Redesigning a minibinder against a DUF192 protein

The surface this binder covers is largely hydrophobic: a short helix bearing isoleucine, leucine and phenylalanine, and neighboring loops rich in aromatic side chains, with polar groups scattered among them. It belongs to a DUF192 domain-containing protein from a Deltaproteobacteria bacterium. Every structure and binding outcome described here comes from prediction, with nothing measured in the laboratory.

Target sequence: MYRVTRLKDSRVFADPCEVADSILTRFQGLMGKSGLDSGTGLLIEPCNSIHTFFMRFAIDVAYLARDAGNYRVLAIRRGMVPWRVDFPVFGARAVLELPKDGAAALNEGDLLCLS

Starting binder sequence: DERRREEVREAARELAAEMEAYLEKERGSYSAEELAEKRALIRLKLIFRLRQLARDLGVEIDVDELVARNFP

Predicted structure:
Amino acid sequence: MYRVTRLKDSRVFADPCEVADSILTRFQGLMGKSGLDSGTGLLIEPCNSIHTFFMRFAIDVAYLARDAGNYRVLAIRRGMVPWRVDFPVFGARAVLELPKDGAAALNEGDLLCLS
Amino acid sequence: DERRREEVREAARELAAEMEAYLEKERGSYSAEELAEKRALIRLKLIFRLRQLARDLGVEIDVDELVARNFP
Repeated sequence: MYRVTRLKDSRVFADPCEVADSILTRFQGLMGKSGLDSGTGLLIEPCNSIHTFFMRFAIDVAYLARDAGNYRVLAIRRGMVPWRVDFPVFGARAVLELPKDGAAALNEGDLLCLS
Repeated sequence: DERRREEVREAARELAAEMEAYLEKERGSYSAEELAEKRALIRLKLIFRLRQLARDLGVEIDVDELVARNFP
């Protein structure tokens, strides 16, 4: 389990944050879950596009590039509803999935640390 | 080599089986038309992910055919 913080102000966006890094867990994501608790998150890496198959709730999504030992926010999808597929996001190496509104204060270009 | 190609085949079977299991749990919730639409979306995503895997492993394999076999 990890913590996701923004470097410029130390704001916590996910604690705990789980990491999905196997072929099955990266594809599964949050499928079948009843929800995602406030303040928690899932990081999927490697990943440059997501789906919401079998999801039961909306989420916020941040597409991330690697930036040295950190992650830079390339694109944000807010309130993504079930049964959607995104096109690949150019340059994205990871995806952070947060509860709906969990990315409300997050902006493109923000630099995030996983600890 | 052939070991890496088998890795892609195993991934296809594993992912397809997982998606079939999820669809089966929710079969009663959807019409036949809705199920067909959902299967088409899942198939597309499986192809995309397995092409990425094959590329990462440096193997040549007909991913479209592999997905069609495992997730018709």

The 72-residue binder meets the target with its first two helices. Substitutions are always in the binder, and each design is made from and compared with the incumbent, the best design so far.

The first design is Y22L+A36E+K38G+I42A. Binder Tyr22 touches target Met31 and Phe54 and hydrogen bonds to the Met31 backbone, while Ala36 has no steady contact. Lys38 lies against target Trp83, and Ile42 against target Phe53, Phe54 and Trp83. The design is expected to be a much weaker binder, and cannot be placed reliably on the target. Shrinking several side chains may leave the aromatic patch uncovered, though no single substitution can be blamed.

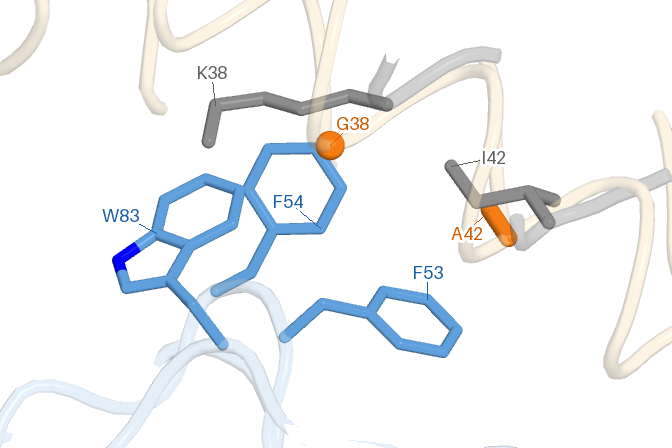
I42A and K38G near target Phe53, Phe54 and Trp83, with old side chains gray, new ones orange and target residues blue. Each close-up shows one of several predicted models, with close polar atoms joined by dashes; only those that persist from model to model count as bonds in the text.

In E18Q+F48K, binder Glu18 starts out touching target Leu24 and hydrogen bonding to Gln28, and binder Phe48 rests on target Pro88. The pair is predicted to be strongly deleterious, leaving the binding geometry uncertain. Lysine may be a poor partner for the nonpolar proline ring, but its effect cannot be separated from the glutamine's.

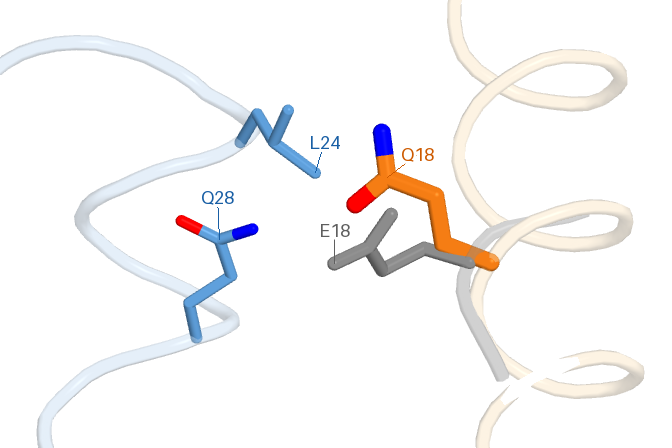
E18Q near target Leu24 and Gln28, with the variant laid onto the earlier design's pose.

E26H changes a first-helix glutamate that touches target Phe54. It is expected to hurt badly, and no dependable complex emerges. The contacts do not explain why, though losing the negative charge near target Arg56 is one possibility.

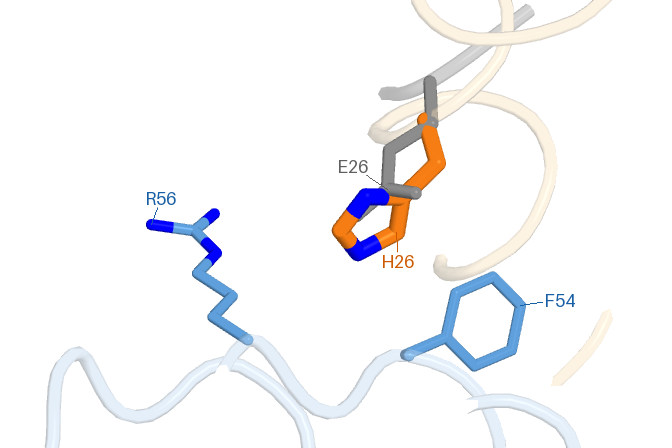
E26H near target Phe54 and Arg56, overlaid on the earlier design's pose.

Y22I+E26F replaces both of the binder's Tyr22 and Glu26, which share target Phe54; the tyrosine also reaches Met31. This design is predicted to bind far more weakly, again without a trustworthy placement. A more hydrophobic pair is apparently not enough, and as with histidine, removing Glu26 may contribute.

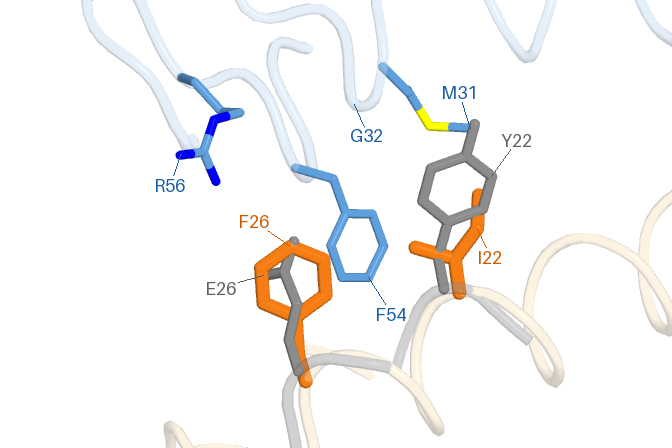
Y22I and E26F near target Met31, Gly32, Phe54 and Arg56.

I42Y alters only the binder isoleucine that meets target Phe53, Phe54 and Trp83. The substitution is predicted to be highly deleterious, and the binder finds no reliable position. A long, rigid tyrosine probably cannot fit among these rings as the compact isoleucine does.

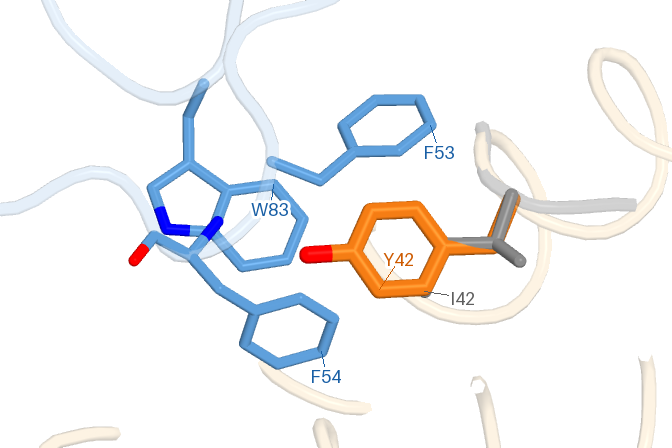
I42Y among target Phe53, Phe54 and Trp83, overlaid on the earlier design's pose.

K45A shortens a second-helix lysine that touches target Phe27, His51 and Phe53 and hydrogen bonds to Ser49, including its backbone. The result is expected to be a much stronger binder and becomes the incumbent. Ala45 keeps the contacts with all those rings without the hydrogen bonds, and binder Phe48 now also reaches target Ser49, Val85 and Phe87. Burying a charge is costly, and the hydrogen bonds probably did not repay that cost. A small side chain may also let the helix settle closer.

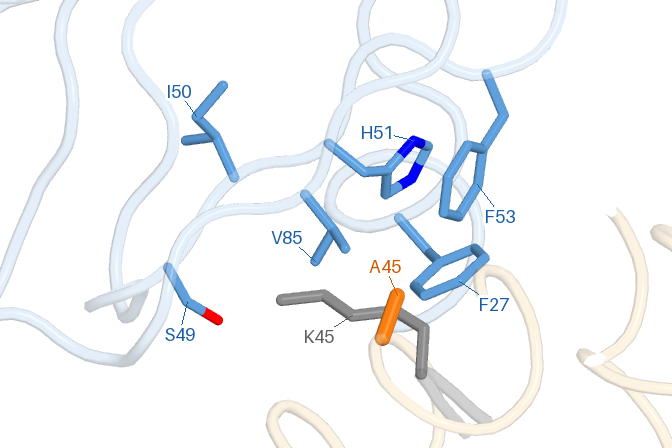
K45A with target Phe27, Ser49, Ile50, His51, Phe53 and Val85.

With Ala45 in place, the next design is E18L+K38L+I42V+D56E. In the incumbent, Glu18 meets target Leu24 and Gln28, Lys38 meets Trp83, Ile42 sits among the target's aromatic rings, and Asp56 forms a salt bridge with target Arg93. The combination is expected to hurt severely, and its placement is unreliable. Valine may underfill the space at 42, or the longer glutamate may misalign the salt bridge; the causes cannot be separated.

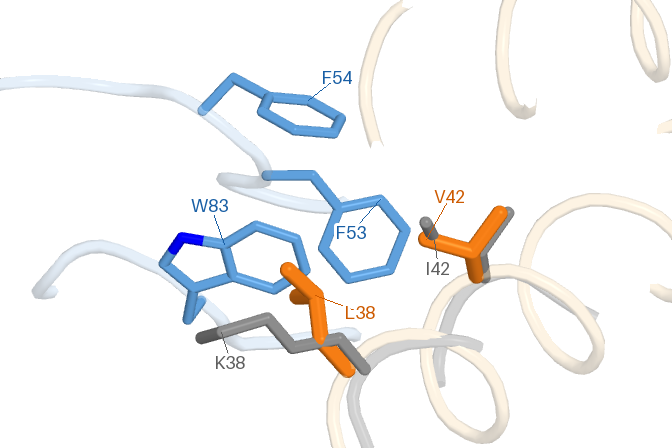
I42V and K38L near target Phe53, Phe54 and Trp83, overlaid on the earlier design's pose.

F48N removes the binder ring that now lies against target Ser49, Val85, Phe87 and Pro88. It is predicted to be neutral, so the incumbent stays. Asn48 still touches Ser49 and Pro88 and adds a hydrogen bond to the backbone of target Asp86, which plausibly offsets the lost hydrophobic contact.

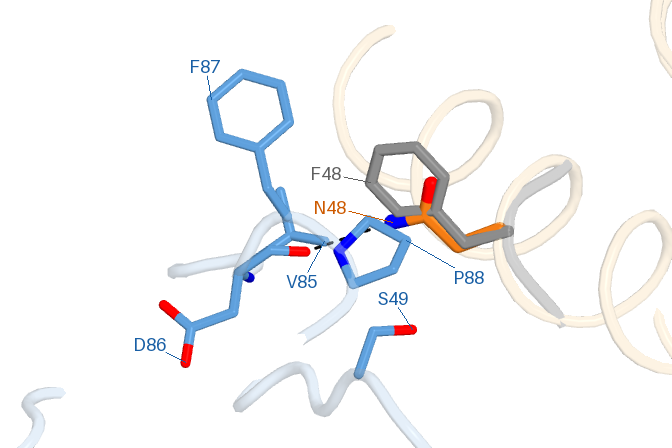
F48N with target Ser49, Val85, Asp86, Phe87 and Pro88.

In E14A+M19L+L23F+A32P, the outgoing Glu14 touches target Leu24, Met19 touches Phe27 and Met31, Leu23 touches Phe54, and Ala32 has no steady partner. The design is expected to bind about as well as the incumbent and is not kept. Binder Phe23 extends to target Trp83 as well as Phe54, and Tyr22 regains its hydrogen bond to the Met31 backbone. However, Leu19 keeps only Phe27, Ala14 merely grazes Leu24, and binder Glu18 loses that leucine. Gains and losses may cancel.

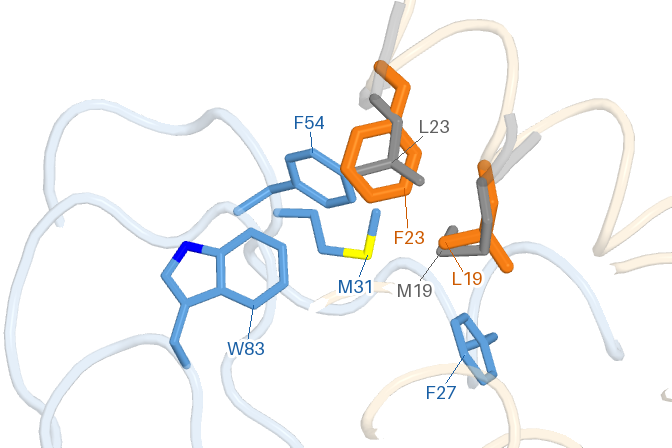
M19L and L23F near target Phe27, Met31, Phe54 and Trp83.

M19H+I42K replaces the binder methionine beside target Phe27 and Met31 and the isoleucine beside Phe53, Phe54 and Trp83. It is predicted to bind much more weakly, with no credible docked arrangement. Both substitutions bring polar groups into hydrophobic surroundings, where shedding water is likely to be costly.

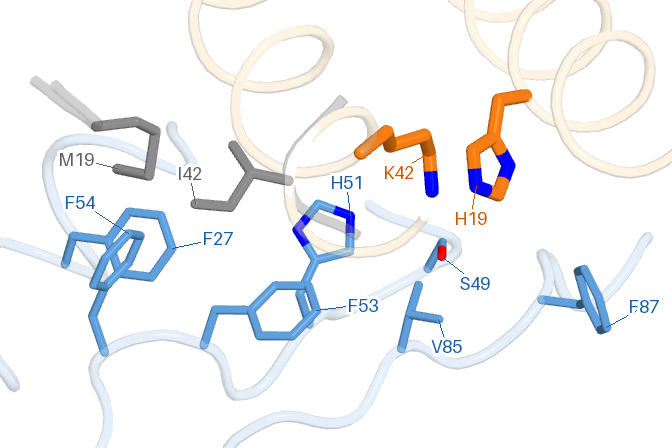
I42K and M19H with target Phe27, Ser49, His51, Phe53, Phe54, Val85 and Phe87.

K38E+L44I+F48W+Q52M runs along the second helix. Binder Lys38 touches target Trp83, Leu44 brushes Val85, Phe48 covers Ser49, Val85, Phe87 and Pro88, and Gln52 lightly meets target Asn48 and Arg93. The set is predicted to be strongly deleterious, and the complex becomes uncertain. Tryptophan may be too large where phenylalanine and asparagine both fit, although the charge reversal at 38 is also a candidate.

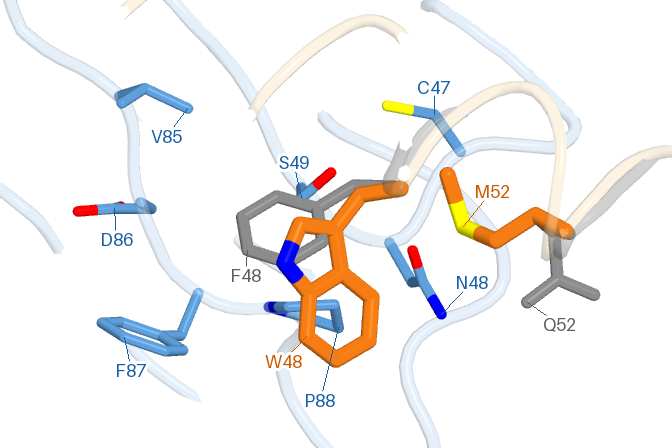
F48W and Q52M near target Cys47, Asn48, Ser49, Val85, Asp86, Phe87 and Pro88, overlaid on the earlier design's pose.

L46F enlarges a binder leucine that rests against target Phe27. The variant is expected to be a far weaker binder. Phe46 still touches Phe27, and binder Leu53 gains target Ile23, but binder Glu14 loses Leu24 and the salt bridge from Asp56 to target Arg93 disappears. These distant changes suggest that the rigid ring shifts the whole binder.

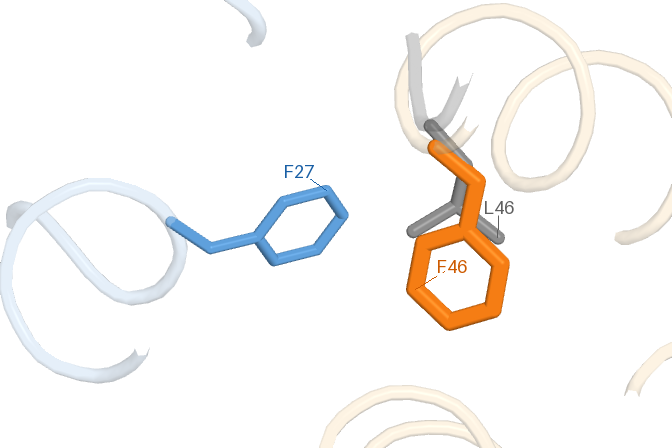
L46F beside target Phe27.

E18K+Y30L reverses the charge of binder Glu18, next to target Leu24 and Gln28, and replaces a loop tyrosine that only skims target Phe54 and Trp83. The pair is predicted to be neutral and is set aside. Lys18 touches both Leu24 and Gln28 without the hydrogen bond, while Leu30 has no steady contact. Neither the negative charge nor the hydrogen bond at 18 appears essential.

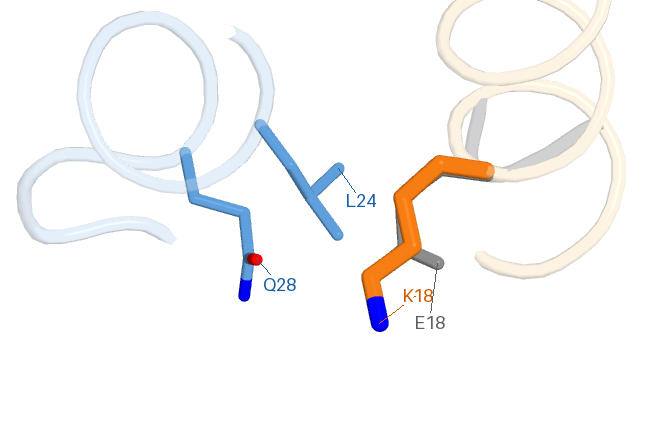
E18K beside target Leu24 and Gln28.

E18L+Y22P changes the same glutamate, with its hydrogen bond to target Gln28, together with the binder tyrosine lying against target Met31 and Phe54. This design is predicted to bind more tightly and becomes the incumbent. Leu18 reaches target Phe27 as well as Leu24 and Gln28. Pro22 keeps only Phe54, but binder Met19 gains target Phe53 and Phe54, while Ala11 loses target Ile23. Leucine suits this nonpolar surface, and proline, usually disruptive in a helix, may reshape this one so that Met19 reaches farther. Neither can take sole credit, though the result suggests E18L was not what spoiled the earlier design containing it.

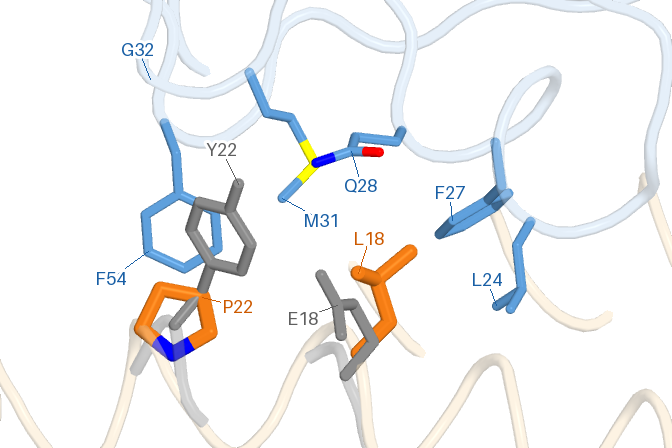
E18L and Y22P with target Leu24, Phe27, Gln28, Met31, Gly32 and Phe54.

A45E replaces the binder alanine nestled against target Phe27, His51 and Phe53. It is expected to hurt greatly. Glu45 touches the same rings and binder Leu41 gains target Val85, but binder Leu18 loses Phe27, Met19 loses Phe53 and Phe48 loses Ser49. Both lysine and glutamate thus fare far worse than alanine, suggesting that this site rejects a long, charged side chain of either sign.

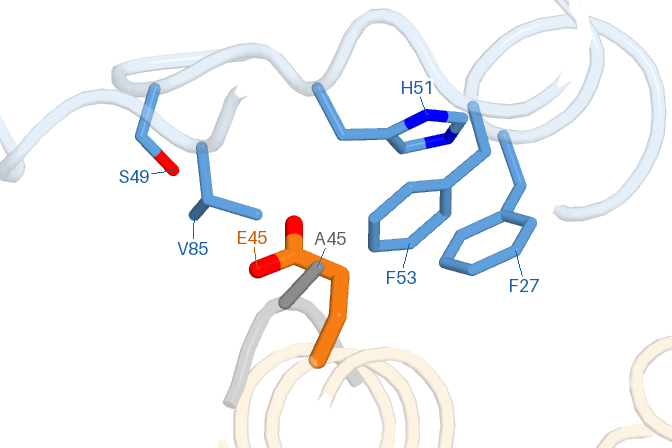
A45E with target Phe27, Ser49, His51, Phe53 and Val85.

L46M revisits the binder leucine against target Phe27. The substitution is predicted to be neutral and is not adopted here. Met46 keeps that contact, and binder Ala11 regains target Ile23. Flexible methionine can probably adapt to the leucine's space in a way phenylalanine cannot.

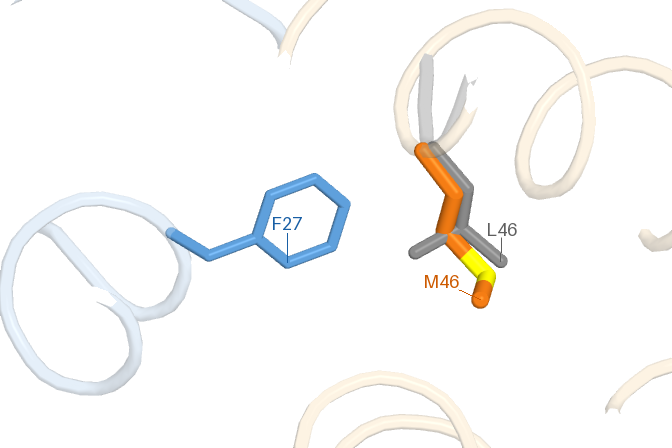
L46M beside target Phe27.

R3P+L46M+R49F+E65A combines changes near to and far from the interface. Binder Arg3 and Glu65 have no steady contacts, Leu46 touches target Phe27, and Arg49 touches Phe27 while hydrogen bonding to the backbones of target Arg26 and Ser49. The combination is expected to help and becomes the incumbent. Phe49 gives up the hydrogen bonds and lies against target Ile23, Arg26 and Phe27. Binder Gln52 gains a hydrogen bond to target Asn48 and Leu53 reaches Ile23, while binder Leu15 loses Ile23 and Leu24, and Phe48 loses Ser49. Since L46M alone was neutral and Pro3 and Ala65 remain off the interface, R49F is the likeliest contributor, although it was never tested alone.

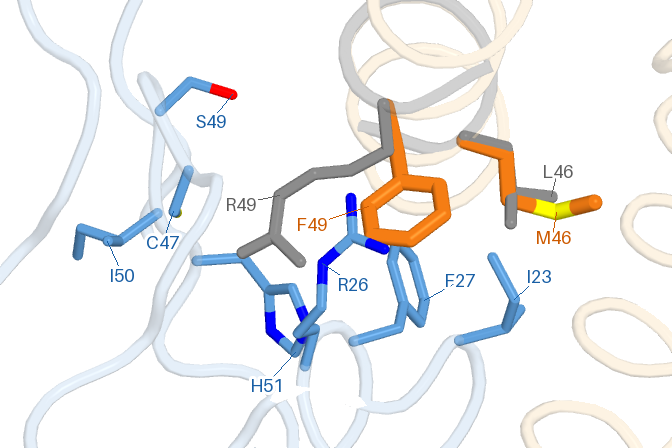
R49F and L46M with target Ile23, Arg26, Phe27, Cys47, Ser49, Ile50 and His51.

That design is the best overall. It carries R3P+E18L+Y22P+K45A+L46M+R49F+E65A, has a confidently modelled interface, and is predicted to bind far more tightly than the starting binder.

Final binder sequence: DEPRREEVREAARELAALMEAPLEKERGSYSAEELAEKRALIRLAMIFFLRQLARDLGVEIDVDALVARNFP

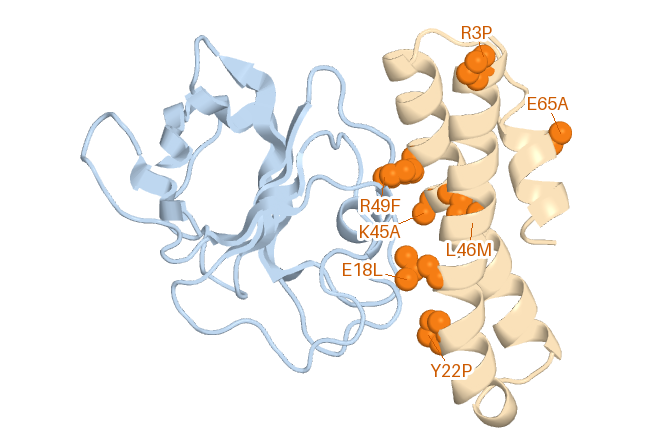
The final complex, with the target pale blue, the binder pale orange and side chains that differ from the start as orange spheres.

For this target, the predictions favor closely fitted nonpolar side chains around target Phe27, Phe53, Phe54 and Trp83. The clearest preference is for small, uncharged alanine at binder position 45. Position 42 is best left as isoleucine, since every design changing it fared far worse, although only tyrosine was tested alone. Positions 19 and 46 accept leucine or methionine. Leucine at 18 with proline at 22, and phenylalanine at 49, extend the hydrophobic contact, with the caveat that each arrived alongside other changes.

Toward the edge, position 48 takes phenylalanine or a hydrogen-bonding asparagine. The predictions favor keeping Glu26 and, less certainly, Lys38 and the salt bridge between binder Asp56 and target Arg93. They disfavor long, charged side chains at 45, tyrosine at 42 and phenylalanine at 46. A hydrogen bond need not be preserved for its own sake: each improvement here gave one up while nonpolar contact grew nearby.